# An antibody Fv against the FZ domain of human Frizzled-5

Frizzled-5 FZ domain: SKAPVCQEITVPMCRGIGYNLTHMPNQFNHDTQDEAGLEVHQFWPLVEIQCSPDLRFFLCSMYTPICLPDYHKPLPPCRSVCERAKAGCSPLMRQYGFAWPERMSCDRLPVLGRDAEVLCMDY

Starting Fv: VH: QVQLVQSGAEVKKPGASVKVSCKAFGYIPTNSGMHWVRQAPGQGLEWVGWIFPEDGETNYAQKFQGRVTMTRDTSISTAYMELSRLRSDDTAVYYCARHVGILFSEIIWGQGTMVTVSS VL: DIQMTQSPSSVSASVGDRVTIACRASESIYLFLNWYQQRPGKAPQLLIYAASNLQSGVPSRFSGSGSGTDFTLTINSLQPEDFATYYCQQTYSRHKTFGGGTKLEIK

The site comprises two helical stretches and a loop. One stretch presents Gln42 beside the nonpolar Phe43, Pro45 and Ile49. The other carries Arg94, Gln95 and Tyr96 and leads into the loop from Gly97 to Arg103. Antibody residues are always marked VH or VL, and unmarked residues are the target's. Numbering is sequential along each chain.

In the starting design, CDR-H1 hydrogen-bonds to the loop backbone, VH Asp55 and VH Glu57 form salt bridges with Arg94, CDR-H3 lies between Gln42 and Phe98, and VL covers Pro45 and Ile49. Every structure and binding outcome described here comes from computational prediction rather than measurement. Each mutant is built on the current lead, initially the starting Fv, and its substitutions are kept only if it improves on that lead.

## CDR-H3 and the neighbouring light-chain loops

The first mutant changes VH Gly33 to Ala and VH Leu103 to Ser, and is predicted to bind about as well as the start. VH Ala33 keeps the backbone hydrogen bond to Gly97 and adds packing there. VH Ser103 still holds Gln42 and Phe43 but no longer reaches Phe98, so a small gain and a small loss may cancel.

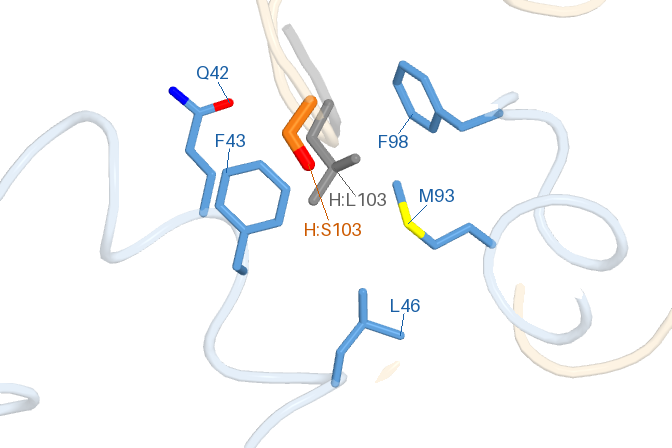
VH Leu103 (gray) to Ser (orange), with target residues including Gln42, Phe43 and Phe98 in blue. Throughout, dashed lines are the polar contacts of just the one model drawn; the text counts only contacts that most of the models share.

With VH Phe104 to Asn and VL Asn53 to Thr, the modelled interface improves, and this mutant becomes the current lead. VL Thr53 hydrogen-bonds to and rests against His41, which the asparagine only grazed. VH Asn104 gives up the ring's packing against Pro45, Tyr96 and Phe98, along with a backbone bond to Gln42. The His41 contact is the visible gain, but neither substitution is tested alone.

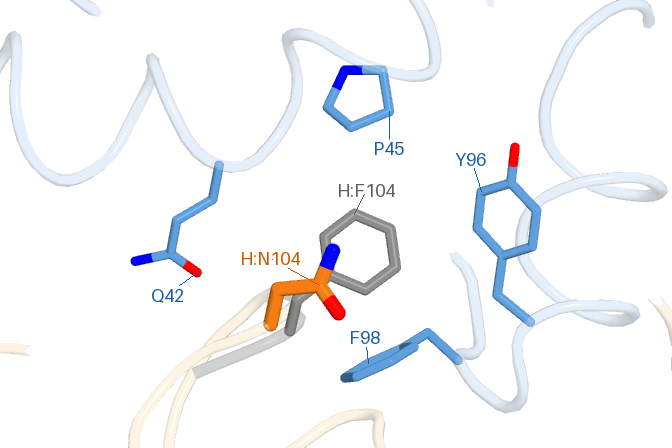
VH Phe104 to Asn, with Gln42, Pro45, Tyr96 and Phe98.

Changing VH Asp55 to Glu and VL Tyr92 to Val is expected to give a weaker binder. The longer acid still pairs with Arg94. VL Val92 keeps the backbone bond to Gln95 but touches Tyr96 instead of Ile49. VL Tyr30 also leaves Ile49, and the His41 hydrogen bond disappears. Uncovering the hydrophobic Ile49 is a plausible cost.

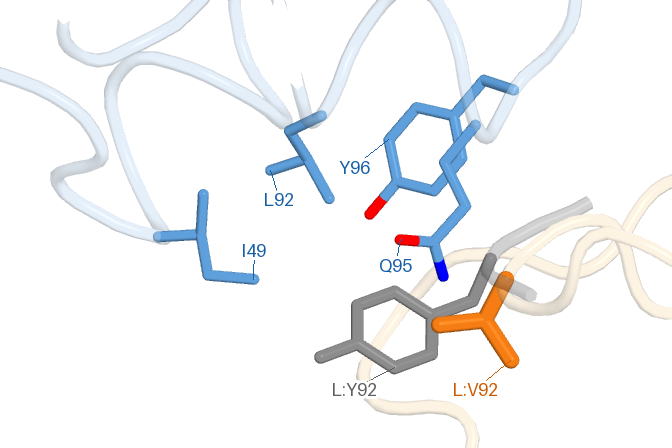
VL Tyr92 to Val, near Ile49, Gln95 and Tyr96.

VH Gly33 to Ala returns alongside VL Tyr30 to His, and the mutant is predicted to bind better. Both enter the current lead. The added methyl again meets Gly97, while histidine takes over the Ile49 contact. VH Thr30 now touches Phe98, and VH Ser105 recovers a hydrogen bond to Gln42. A closer fit along the loop may help, although the credit cannot be divided.

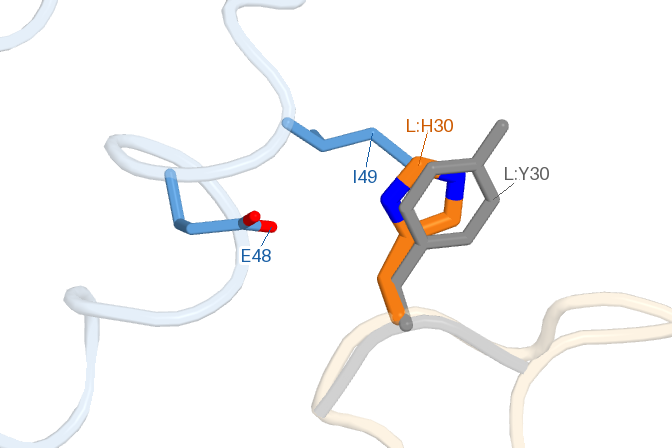
VL Tyr30 to His, beside Glu48 and Ile49.

## Around Gln42 and Phe98

VH Asn31 to Asp with VH Asn104 to Trp leaves predicted binding essentially unchanged. In the current lead, VH Asn104 has settled against Tyr96 and Phe98 and hydrogen-bonds to Tyr96. Tryptophan exchanges that bond for contact with Pro45, apparently an even trade. VH Asp31 loses packing against Ala99 but retains the bond between their backbones.

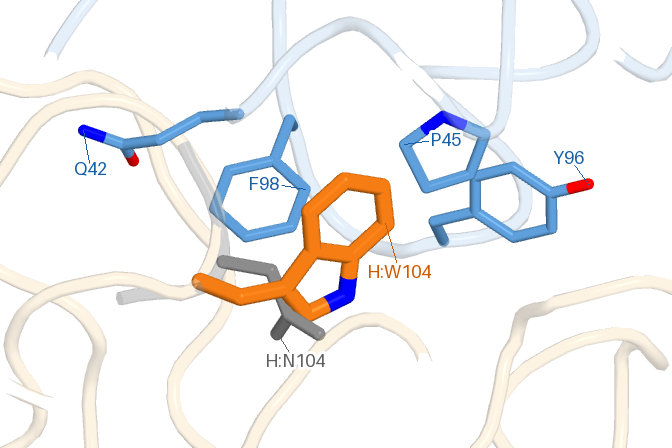
VH Asn104 to Trp, among Gln42, Pro45, Tyr96 and Phe98.

The next mutant combines VH Ala33 to Gly, VH Ile102 to Pro and VH Ser105 to Gly, and the modelled interface holds level. The glycines surrender packing at Gly97 and a hydrogen bond to Gln42. Perhaps in compensation, proline adds Gln42 to the existing Glu39 and Phe43 contacts, and VH Glu54 pairs with Arg94.

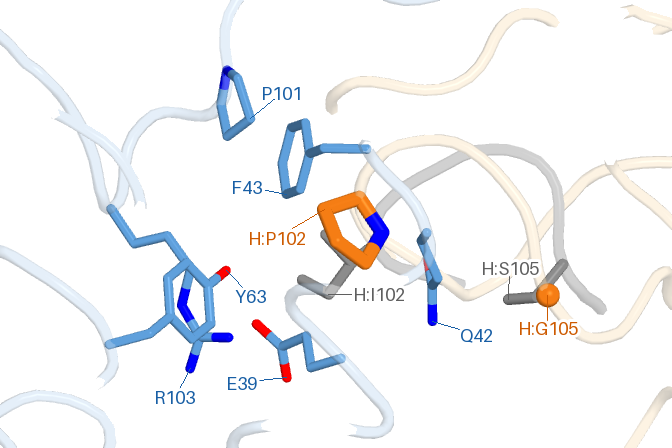
VH Ile102 to Pro and VH Ser105 to Gly, near Glu39, Gln42 and Phe43.

VH Leu103 to Met and VL Thr53 to His bring no clear change in expected binding. The long, flexible methionine extends beyond leucine's contacts to Leu46, Met93 and Tyr96, while VL His53 loses the His41 hydrogen bond. Either the effects offset each other, or filling this hydrophobic pocket further adds little.

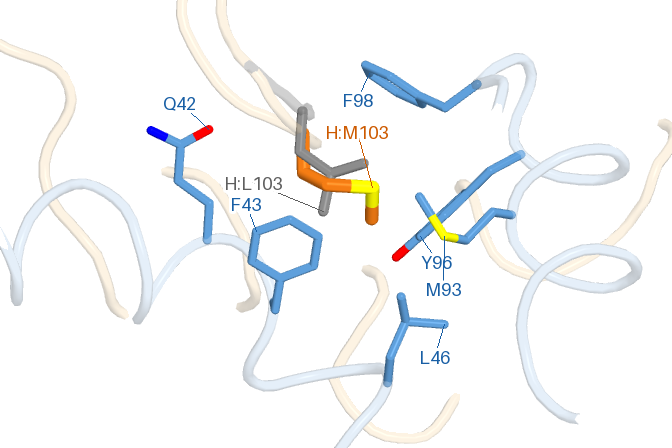
VH Leu103 to Met, with Phe43, Leu46, Met93 and Phe98.

A mutant carrying VL His30 to Phe and VL Ser93 to Asn is predicted to bind worse. The local contacts do not explain it: VL Phe30 still meets Ile49, and VL Asn93 only brushes Gln95, as serine did. The cost may be indirect, since VH Ser105 and VL Tyr92 lose their bonds to Gln42 and Gln95 respectively, and VH Glu54 approaches the similarly charged Glu102.

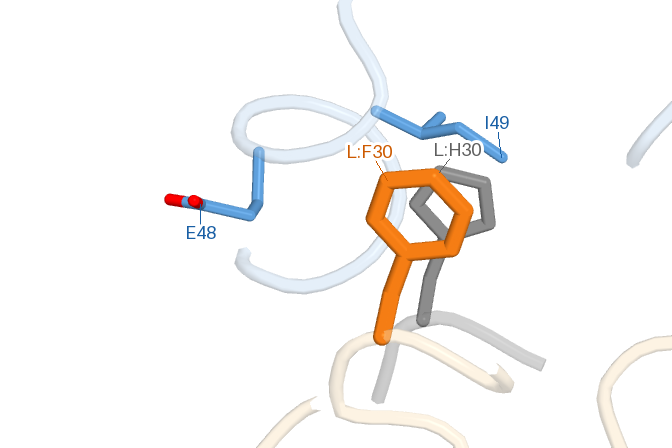
VL His30 to Phe, beside Glu48 and Ile49.

Pairing VH Asn31 to Asp with VH Asn104 to Phe gives a modelled interface on a par with the current lead. The restored ring adds packing at Gln42 and Pro45, and its backbone bonds to Gln42, but it cannot make the amide's hydrogen bond to Tyr96. VH Asp31 again keeps only its backbone bond to Ala99.

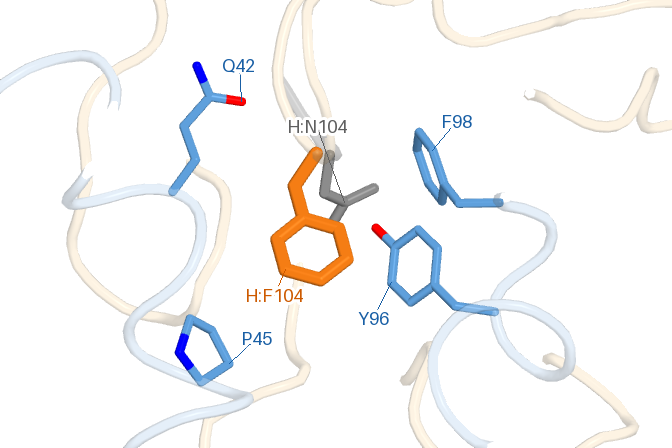
VH Asn104 to Phe, among Gln42, Pro45, Tyr96 and Phe98.

VH Asn31 to Asp, VH Asn104 to Trp and VH Ile107 to Val together are expected to bind much like the current lead. VH Asp31 preserves the Ala99 contacts, and the indole lies against Gln42, Tyr96 and Phe98 without the Tyr96 hydrogen bond. Neither side chain at VH 107 engages the target consistently.

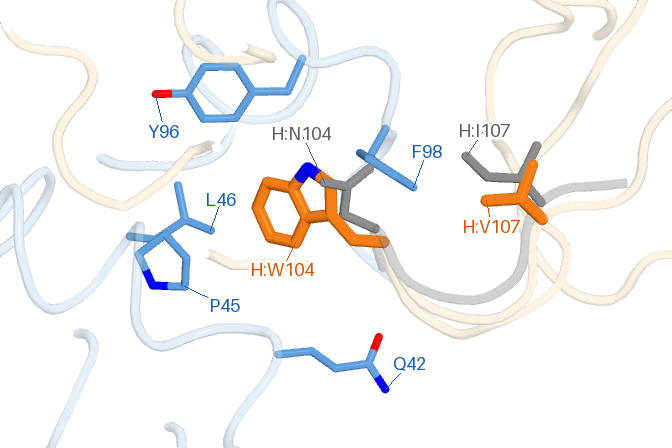
VH Asn104 to Trp and VH Ile107 to Val, shown with Gln42, Tyr96 and Phe98.

When VH Asn104 to Trp comes with VL Thr53 to Ser, the prediction again stays level. Tryptophan gains Pro45 and loses the Tyr96 bond, while serine all but lets go of His41. The recurring ties suggest that extra aromatic surface at VH 104 offers little net advantage.

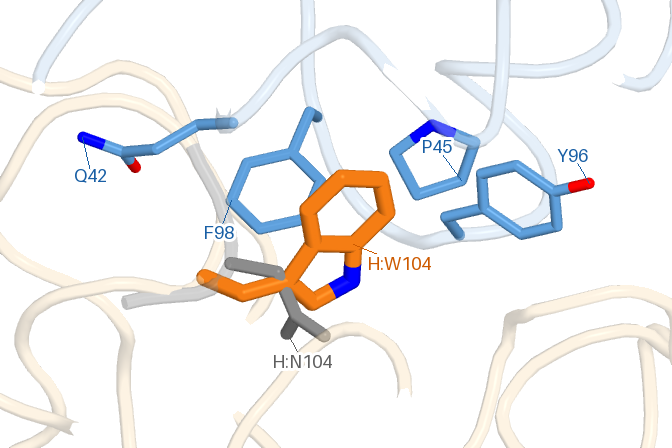
VH Asn104 to Trp, with Pro45, Tyr96 and Phe98.

## The Pro45 and Ile49 face

With VL Phe32 to Gln and VL Tyr49 to Leu, the modelled interface deteriorates sharply. In the current lead, VL Phe32 spans Pro45 and Tyr96, and the framework residue VL Tyr49 leans on Gln42. The mutant cannot be placed reliably on the target, so its contacts are unknown. One or both rings probably help seat the Fv.

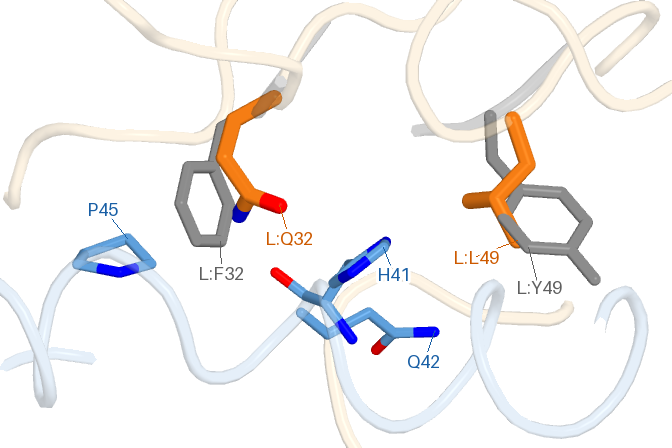
VL Phe32 to Gln and VL Tyr49 to Leu, with the old binder overlaid on the new pose beside His41, Gln42 and Pro45.

VH Asn31 to Asp, VL Gln55 to Glu and VL Tyr92 to Phe make little difference to predicted binding. VL Phe92 keeps both the Ile49 packing and the backbone bond to Gln95, so the hydroxyl looks dispensable. VL 55 has no stable target contact before or after, and VH Asp31 retains its bond to Ala99.

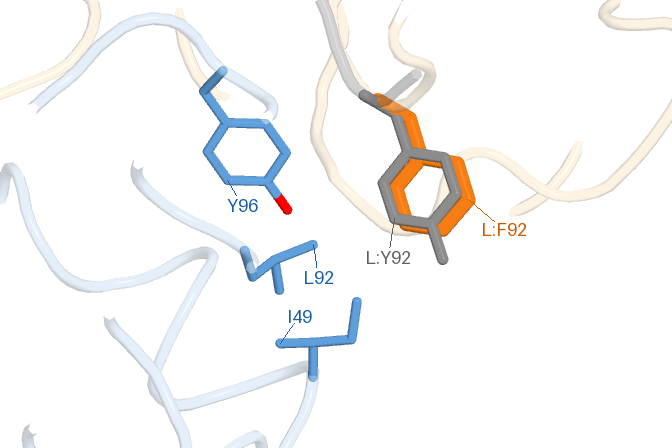
VL Tyr92 to Phe, near the target's Ile49, Leu92 and Tyr96.

The mutant with VL His30 to Met and VL Phe32 to Ile is expected to be a weaker binder. Both new side chains touch Ile49, and VL Ile32 still reaches Pro45 and Tyr96, but VL Tyr49 comes away from Gln42. A branched side chain may seat this face less well than a flat ring, though the methionine could also be responsible.

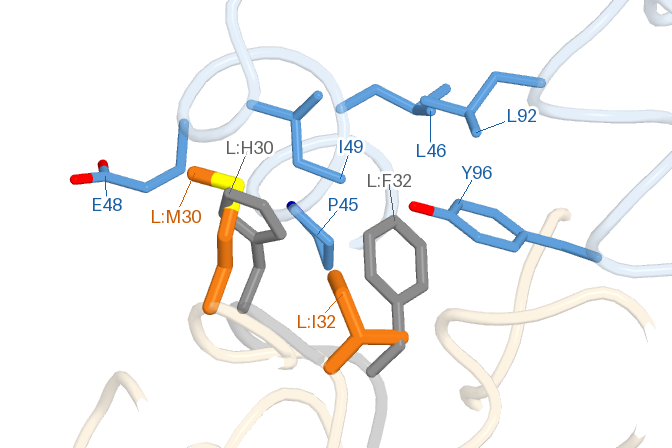
VL Phe32 to Ile and VL His30 to Met, with Pro45, Ile49 and Tyr96.

## The loop edge and the helical rim

After VH Phe52 to His and VH Asn104 to Phe, the modelled interface is about as good as before. The smaller imidazole stays against Arg94 and Gly97 but loses Phe98. VH Phe104 once more trades the Tyr96 hydrogen bond for contacts with Gln42 and Pro45.

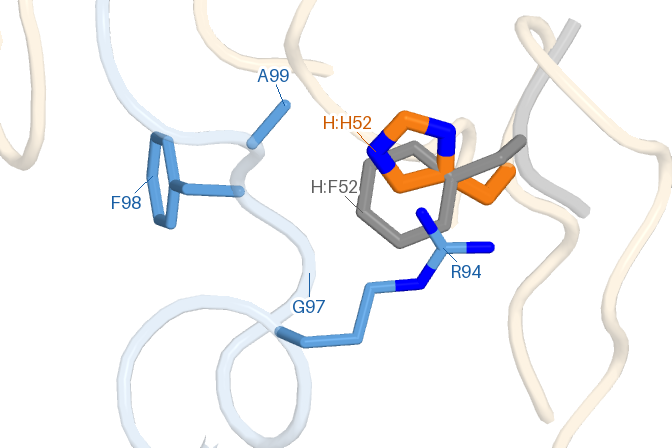
VH Phe52 to His, beside Arg94, Gly97 and Phe98.

Combining VH Asn31 to Asp, VH Asn104 to Trp and VL Tyr92 to Phe is predicted to be neutral. VH Asp31 and VL Phe92 reproduce their predecessors' contacts. Tryptophan leaves Tyr96 for Gln42 and Pro45 while keeping Phe98, which suggests that this spot accommodates several arrangements.

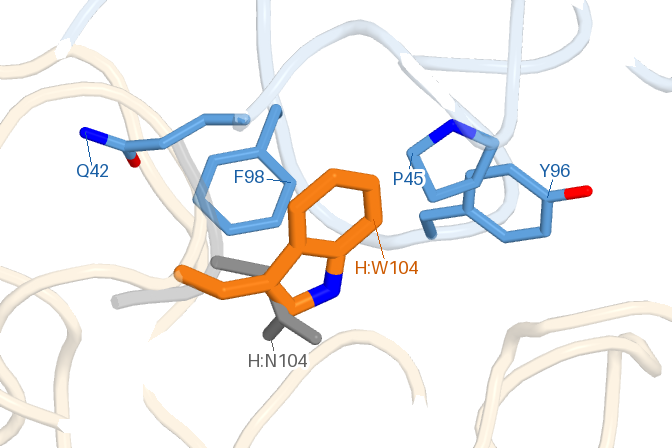
VH Asn104 to Trp, shown with Gln42, Pro45, Tyr96 and Phe98.

VH Ser105 to Gln with VL Leu31 to His is predicted to bind worse. Glutamine keeps the Gln42 hydrogen bond and adds packing, while VL Tyr49 loses its contact there. VL His31 bonds to Glu48 and touches Trp44 but abandons Pro45. The new polar bond may not repay the lost nonpolar packing.

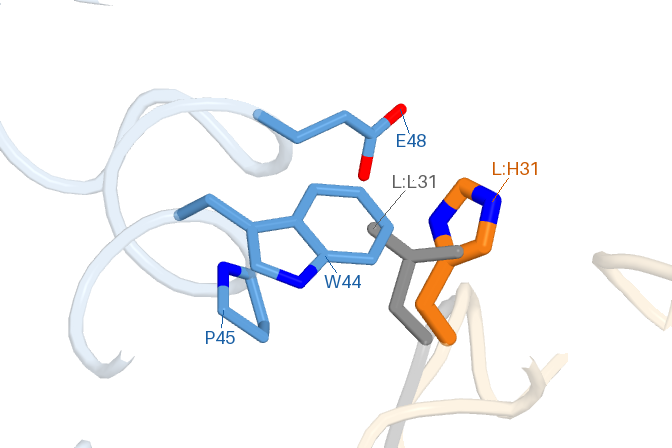
VL Leu31 to His, near Trp44, Pro45 and Glu48.

With VH Leu103 to Phe, VL Leu31 to Trp and VL Thr53 to Ser, expected binding holds steady. VH Phe103 reaches Leu46, Met93 and Tyr96, as methionine did, and VL Ser53 hydrogen-bonds to His41 and Trp44. VL Trp31 leaves Pro45 and spreads over Trp44, Glu48 and Ile49, so losing Pro45 at this position need not be costly.

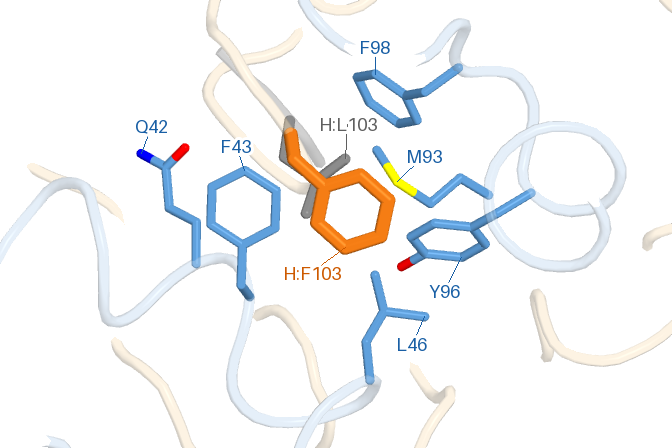
VH Leu103 to Phe, with Phe43, Leu46, Met93 and Phe98.

VH Asn31 to Asp, VL Thr53 to Ser and VL Lys96 to Ile give a mutant that is expected to be a stronger binder, and it becomes the current lead. VH Asp31 keeps Ala99, adds packing at Pro101 and bonds to the Glu102 backbone. VL Ser53 retains the His41 bond. VL Ile96 drops the lysine's hydrogen bond to the Gln95 backbone, and VH Trp50 supplies one instead. Since the other two substitutions have appeared in neutral mutants, replacing the lysine may be what lets this region settle, but it is never tested alone.

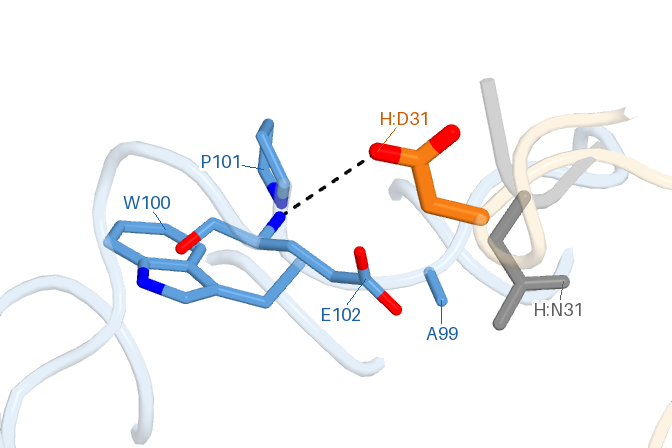
VH Asn31 to Asp, alongside Ala99, Pro101 and Glu102.

## What the Frizzled-5 site asks of a binder

This last lead is the best design overall and is predicted to bind far better than the start. It carries VH Asp31, VH Ala33, VH Asn104, VL His30, VL Ser53 and VL Ile96.

Final Fv: VH: QVQLVQSGAEVKKPGASVKVSCKAFGYIPTDSAMHWVRQAPGQGLEWVGWIFPEDGETNYAQKFQGRVTMTRDTSISTAYMELSRLRSDDTAVYYCARHVGILNSEIIWGQGTMVTVSS VL: DIQMTQSPSSVSASVGDRVTIACRASESIHLFLNWYQQRPGKAPQLLIYAASSLQSGVPSRFSGSGSGTDFTLTINSLQPEDFATYYCQQTYSRHITFGGGTKLEIK

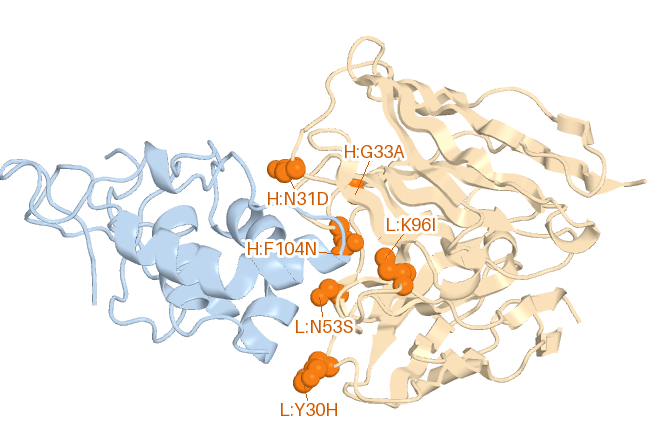
The whole final complex, with Frizzled-5 pale blue, the Fv pale orange and side chains that differ from the start as orange spheres.

Along the target loop, the predictions favor backbone hydrogen bonds from VH 31 to Ala99 and from a small VH 33 to Gly97, a ring at VH 52, and acids at VH 55 and VH 57 facing Arg94. In the centre, they favor a hydrophobic VH 103 against Phe43 and Phe98, with hydrogen bonding to Gln42 nearby. Leucine suffices at VH 103, where even serine is tolerated in one combination, and asparagine suffices at VH 104. Larger residues at either position add contacts without a clear predicted benefit.

On the helical face, the favored pattern is aromatic residues at VL 32, VL 49 and VL 92, histidine at VL 30, a nonpolar VL 31, and a small hydroxyl side chain at VL 53 for His41. VL 96 needs no positive charge. The main thing to avoid is replacing those light-chain aromatics with non-aromatic residues. Every mutant that does so is predicted to bind worse, although each carries more than one substitution.